Q: What is the target, and what does the binder start as?

A: The target is a DUF1493 family protein from Pseudomonas, possibly just one domain of it. The binder is a 66-residue minibinder. Nothing here comes from an assay: every structure and every effect on binding is a model's prediction.

Target: MKLAADLPDNPTLRELVQLLHEEIGLPEHKTVSLKTSINLDLGCNGSDALHLMEVLEEHFGLDLADYDAYRYFQPAGNDPHFKRDAKGRGNKVPLTIGMLYAAINSGQWDTHTLEG

Starting binder: GFSGFTEEELRYFRPKNRVLNILLEMIGDGEESEAIRKEASEVFEEVYNILKEKAPEELPEWLAAQ

The predicted pose of the binder on its target:
Amino acid sequence: MKLAADLPDNPTLRELVQLLHEEIGLPEHKTVSLKTSINLDLGCNGSDALHLMEVLEEHFGLDLADYDAYRYFQPAGNDPHFKRDAKGRGNKVPLTIGMLYAAINSGQWDTHTLEG
Amino acid sequence: GFSGFTEEELRYFRPKNRVLNILLEMIGDGEESEAIRKEASEVFEEVYNILKEKAPEELPEWLAAQ
């Protein structure tokens, strides 16, 4: 797997990108940045999003007490109803690789700080 | 749909399908290179073989005739 040229040369960030590749899928030849959103740009949702956050929590030892999945991800992705609900399609906050990286570095999810 | 998949199989399949969809979007947006086309072809074949075996009803009609 190839890291994007504009990402810092950082073992933590490389480890994060590797886990994203394994858990939700990143093409080898797609360039990603700290601004790439896993939910909006990469389409991670439903049970895959739940699983990803569990893996990240366990792997990096994150405190996810302030994390609210509904702020970022569609409900379990088998409900076609949410795709036709304009509220459901347009109301998710981007969850970026940069936010994940910052949470890993701090050891916790702090919504106000991460969303800036 | 995916009645032929276990949850573990779906967790293996969905990332590959997502990679394919991203690559096809890149190609459709004009971001084409030999490397991108090669990766898309390889991942497409992988996804196609899984669907043909486990969920042939998810294949588009024109592809199912292959």

Q: How does it sit?

A: Its first helix makes most of the contact. Arg11 lies against target His51, Arg14 and Arg18 form salt bridges with target Asp48, and Pro15 and Arg18 meet target Ile24. Val19, Ile22, Leu23 and Met26 cover the target loop from Gly25 to Lys30. From the second helix, Ala35 touches target His29, while Glu39 hydrogen-bonds to that histidine and the loop's backbone.

Q: What does p.Ser3Ala/p.Asn17Gln/p.Ala35Pro do to the binder?

A: This candidate is computed to be favorable and becomes the parent, the best design so far. Loop position 3 stays off the target, Gln17 grazes target Phe82, and Pro35 keeps alanine's contact with target His29. The pose shifts, letting Arg18 reach target Leu42 and hydrogen-bond to the backbone of target Gly43. No single mutation can be credited.

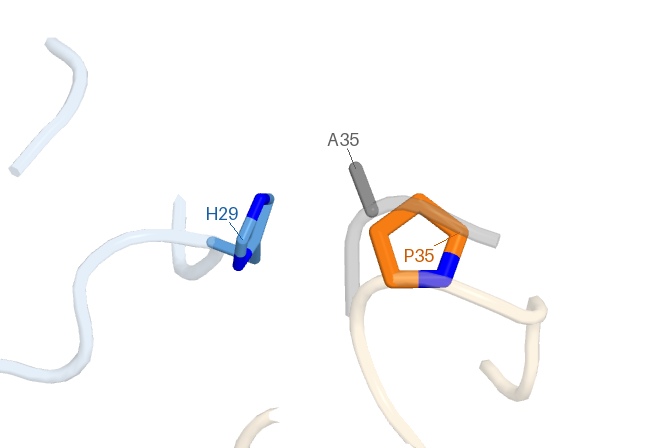
p.Ala35Pro beside target His29, with the old side chain gray, the new one orange and target residues blue. Each close-up shows one of several predicted models, with close polar atoms joined by dashes; the discussion ignores those that don't recur across predictions.

Q: And p.Gly1Ser?

A: It is computed to be neutral, so the parent stays. Neither residue holds a steady target contact from the tip of the chain.

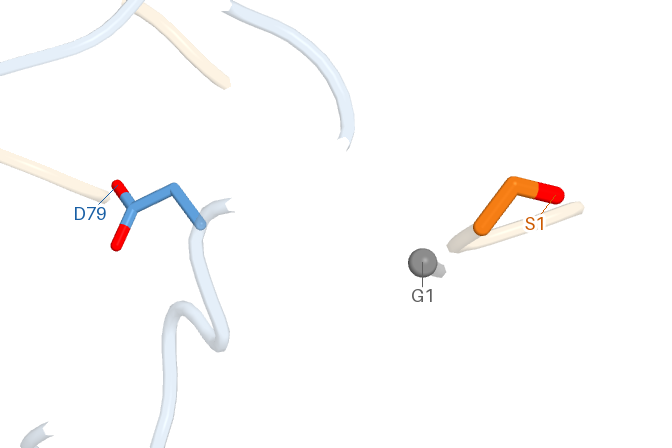
p.Gly1Ser with target Asp79.

Q: What about p.Phe2Leu/p.Phe13Trp/p.Glu58Thr?

A: The computed result is essentially unchanged, and these are not kept. Loop position 2 trades target His81 for Pro80. In the first helix, Trp13 rests on target Phe82 where phenylalanine skimmed target His81, and Thr58 in the third helix now brushes Phe82 too. These contacts may simply be interchangeable.

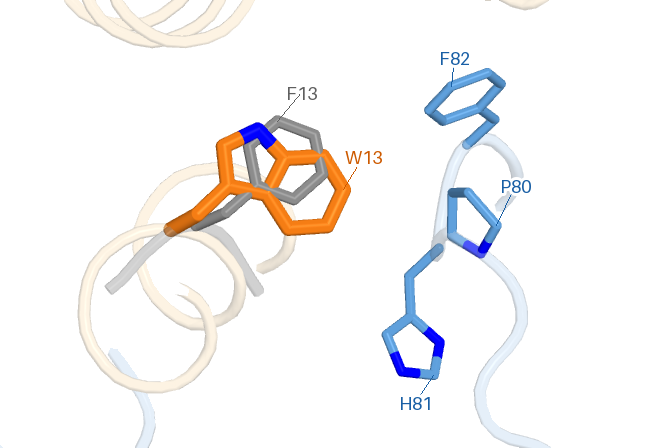
p.Phe13Trp with target Pro80, His81 and Phe82.

Q: How does p.Arg18Tyr fare?

A: It is computed to be strongly unfavorable. Arginine paired with target Asp48 and hydrogen-bonded to the backbone of target Ile24 and Gly43. Tyrosine sits in a different pose, against target Val17, Leu26 and Val32, bonding to the backbone of target Leu26 and Pro27. An uncharged ring cannot form the salt bridge, which probably helps fix the original pose.

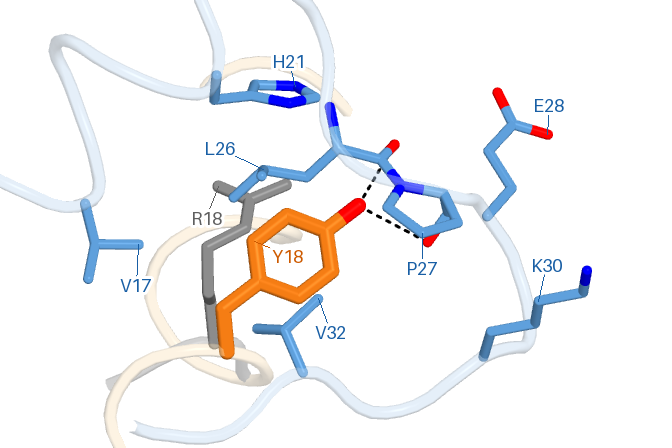
p.Arg18Tyr with target Val17, Leu26, Pro27 and Val32, the old binder laid onto the new pose.

Q: What happens with p.Gln17Met/p.Arg18Ser/p.Val19Tyr?

A: Together they are computed to be highly unfavorable, and the binder cannot be placed reliably. Gln17 had little contact to lose, but serine lacks Arg18's reach and charge, and tyrosine is much bulkier than the valine lying along target Gly25, Leu26 and Pro27. Either could contribute.

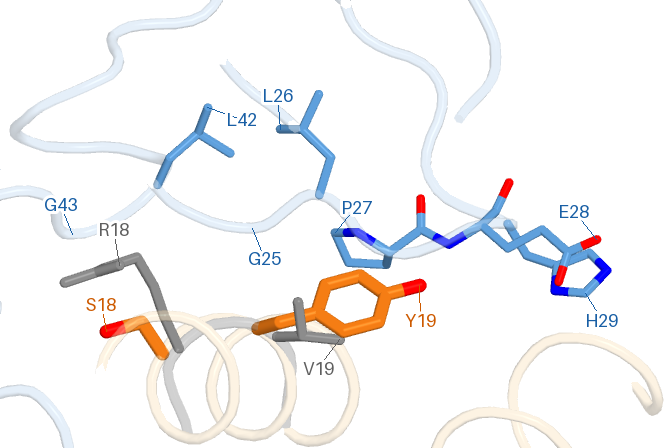
p.Arg18Ser/p.Val19Tyr laid onto the parent's pose, near target Gly25, Leu26, Pro27, Leu42 and Gly43.

Q: And p.Asn21Leu/p.Pro35Gly/p.Glu39Ala?

A: This candidate is also computed to be very unfavorable, with no dependable pose. Asn21 only skimmed target Arg84. Glycine removes the ring that met target His29, and alanine cannot supply Glu39's side-chain hydrogen bonds to the target loop. The second helix may lose its hold, though the mutations are not separated.

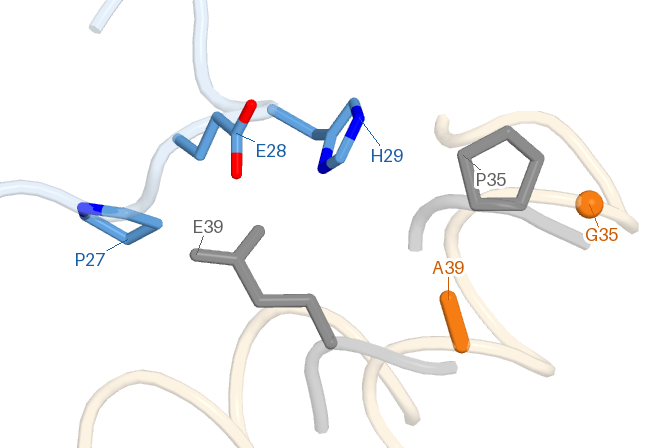
p.Pro35Gly/p.Glu39Ala laid onto the parent's pose, near target Pro27, Glu28 and His29.

Q: What does p.Pro15Lys do?

A: It is computed to be favorable, making this the new parent. Proline touched target Ile24; lysine keeps that, adds target Gly25 and hydrogen-bonds to the backbone of target Glu22. As the pose shifts, Arg18 lies against target Asp48 but gives up target Leu42 and its bond to target Gly43, while Val19 leaves target Leu26. A long, positive side chain plausibly suits the exposed carbonyls at the end of this target helix, and removing proline may also ease the binder's own helix.

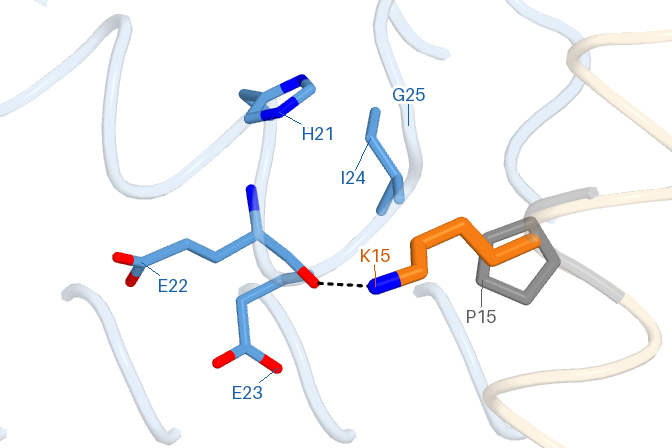
p.Pro15Lys with target Glu22, Glu23, Ile24 and Gly25.

Q: What about p.Arg18Gln/p.Val19Asn/p.Met26Arg?

A: The set is computed to be strongly unfavorable, leaving the pose uncertain. Glutamine lacks the charge that paired with target Asp48, asparagine puts a polar group where valine met target Pro27, and arginine brings a positive charge where methionine met target Lys30. Any of these might hurt.

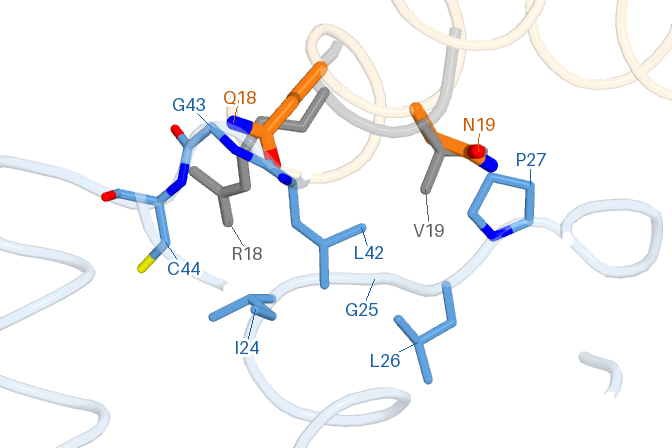
p.Arg18Gln/p.Val19Asn laid onto the parent's pose, near target Ile24, Gly25, Pro27 and Gly43.

Q: And p.Val19Ile?

A: That is computed to be neutral and is not carried forward. Isoleucine keeps target Gly25 and Pro27 and adds target Leu26, while Arg18 trades some packing on target Gly43 and Asp48 for Leu42. The site seems to accept either branched hydrophobic residue.

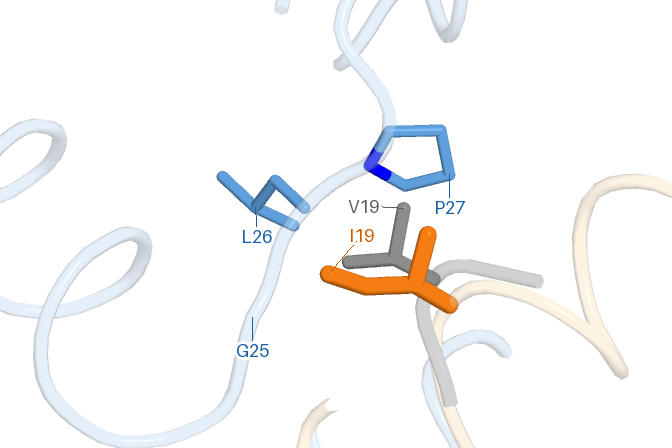
p.Val19Ile with target Gly25, Leu26 and Pro27.

Q: How does p.Arg11Leu do?

A: The effect is computed to be very unfavorable. Arginine lay against target His51, whereas leucine only grazes target Asp48, and Arg18 loses packing on target Gly43 and Asp48. Arginine's length and flat, charged tip probably suit a histidine ring near an acidic residue.

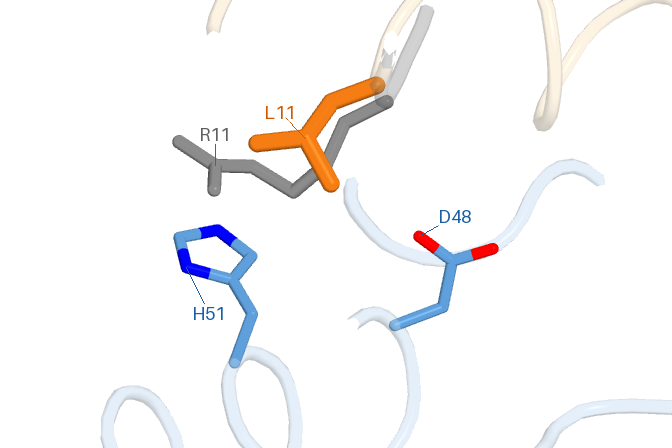
p.Arg11Leu with target Asp48 and His51.

Q: What of p.Arg11Ser/p.Ile22Ser/p.Leu23Val?

A: These are computed to be markedly unfavorable. Ser11 hydrogen-bonds to target Asp48 but misses target His51. Ser22 keeps target Pro27 while losing isoleucine's contacts with target Lys30 and Leu42, and Val23 still meets that proline. Glu39 also loses its bond to the backbone of target His29. Changing Arg11 may be enough to explain this, so the other mutations are hard to judge.

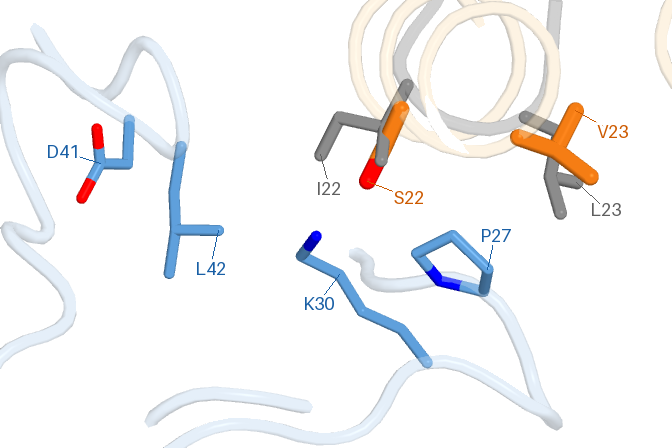
p.Ile22Ser/p.Leu23Val with target Pro27, Lys30, Asp41 and Leu42.

Q: And p.Leu23Phe?

A: It is computed to be strongly unfavorable. Both side chains rest on target Pro27, so the contacts do not explain why. Leucine's shape may matter here or within the binder's fold.

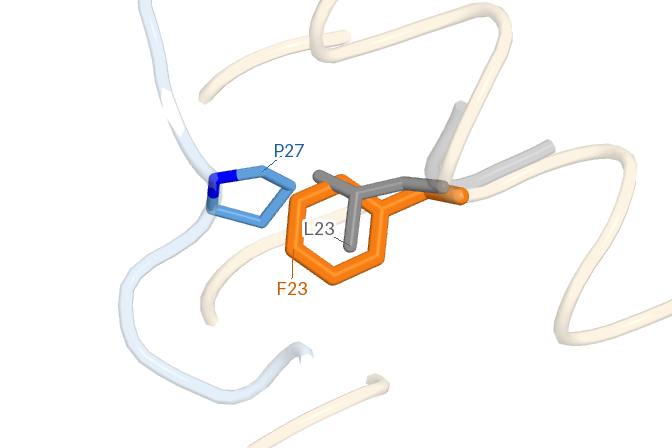
p.Leu23Phe with target Pro27.

Q: What does p.Glu39His do?

A: This mutation is computed to be highly unfavorable, and no reliable pose emerges. Glutamate hydrogen-bonded to target His29 and the backbone of target Glu28 and His29. A carboxylate can accept several hydrogen bonds at once, which histidine probably cannot reproduce.

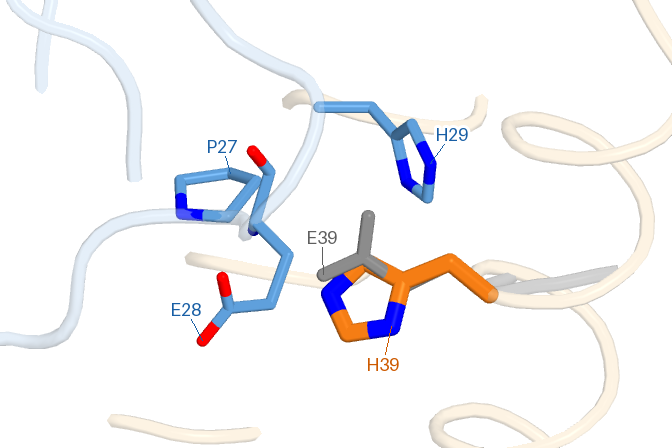
p.Glu39His laid onto the parent's pose, near target Pro27, Glu28 and His29.

Q: How about p.Lys52Ala?

A: The change is computed to be favorable and passes into the parent. This second-helix position has no steady target contact before or after, so the interface offers no explanation. Alanine's preference for helices is one possible reason.

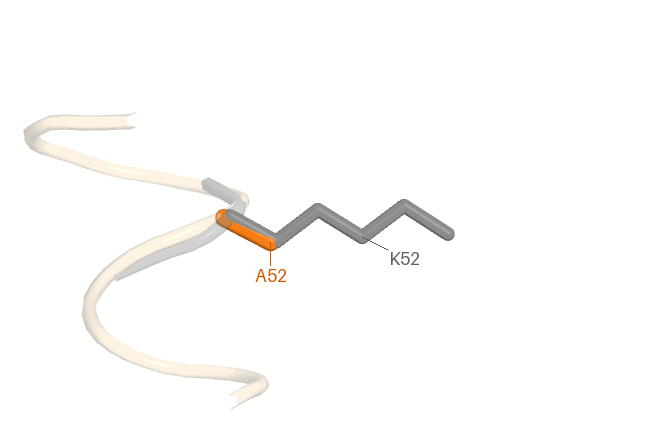
p.Lys52Ala, the old binder laid onto the new pose, with no target residue close enough to draw.

Q: And p.Arg11Ala/p.Asn21Ser/p.Trp62Tyr?

A: The combination is computed to be very unfavorable. Ala11 loses target His51 and just skims target Asp48. Arg18 regains its bond to target Gly43 but loses packing on target Ile24 and Asp48. Position 21 and third-helix position 62 stay off the target, making Arg11 the likeliest cause, though effects on the fold remain possible.

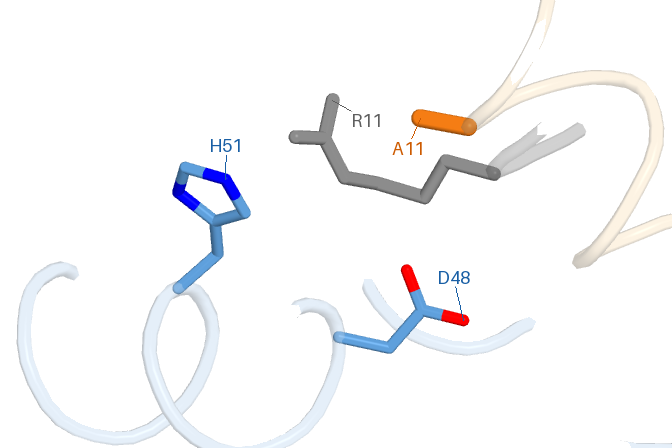
p.Arg11Ala with target Asp48 and His51.

Q: What happens with p.Arg11Asn/p.Phe13Trp/p.Lys15Ser?

A: They are computed to be strongly unfavorable. Asn11 leaves the target, Trp13 brushes target His81, and Ser15 loses lysine's bond to target Glu22, only grazing target Ile24 and Gly25. Arg14 also loses its hydrogen bond to target Ser47 and its salt bridge with target Asp48. Shortening two basic side chains together may loosen this part of the helix.

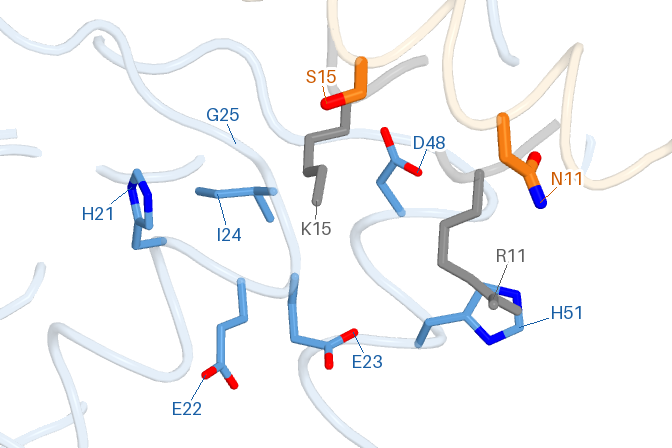
p.Arg11Asn/p.Lys15Ser with target Glu22, Ile24, Gly25, Asp48 and His51.

Q: And p.Arg14Gly?

A: It is computed to be highly unfavorable, with no trustworthy placement. Glycine has no side chain to engage target Ser47 and Asp48 as arginine did, and it may weaken the helix too.

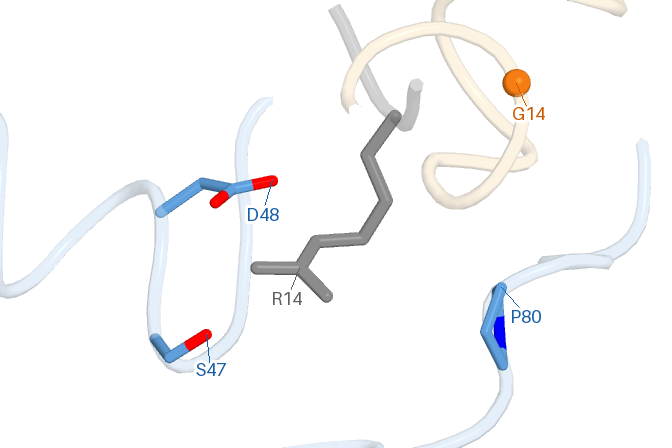
p.Arg14Gly laid onto the parent's pose, near target Ser47, Asp48 and Pro80.

Q: Which design comes out best overall?

A: The one carrying p.Ser3Ala/p.Pro15Lys/p.Asn17Gln/p.Ala35Pro/p.Lys52Ala. It is computed to be far more favorable than the start, with a confidently predicted interface.

Final binder: GFAGFTEEELRYFRKKQRVLNILLEMIGDGEESEPIRKEASEVFEEVYNILAEKAPEELPEWLAAQ

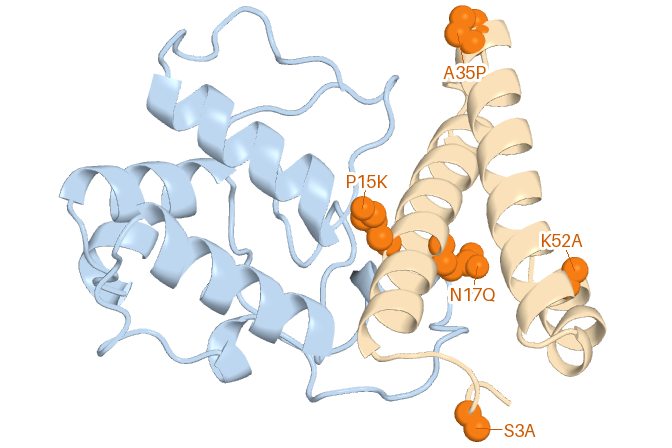
The whole final complex, target pale blue and binder pale orange, with side chains that differ from the start as orange spheres.

Q: What does this target want from a binder?

A: The predictions favor long, basic side chains along the first helix: Arg11 on target His51, Arg14 and Arg18 at target Asp48, and Lys15 reaching the backbone of target Glu22. Around target Pro27 they favor aliphatic residues, with valine or isoleucine at 19 and leucine at 23. Ile22 and Met26 extend that patch to target Lys30, though neither is varied alone. On the second helix, they favor Glu39 bonding to the target loop at Glu28 and His29, with Pro35 fitting alongside. They argue against replacing those arginines with shorter or uncharged residues, placing phenylalanine at 23, or giving up the carboxylate at 39.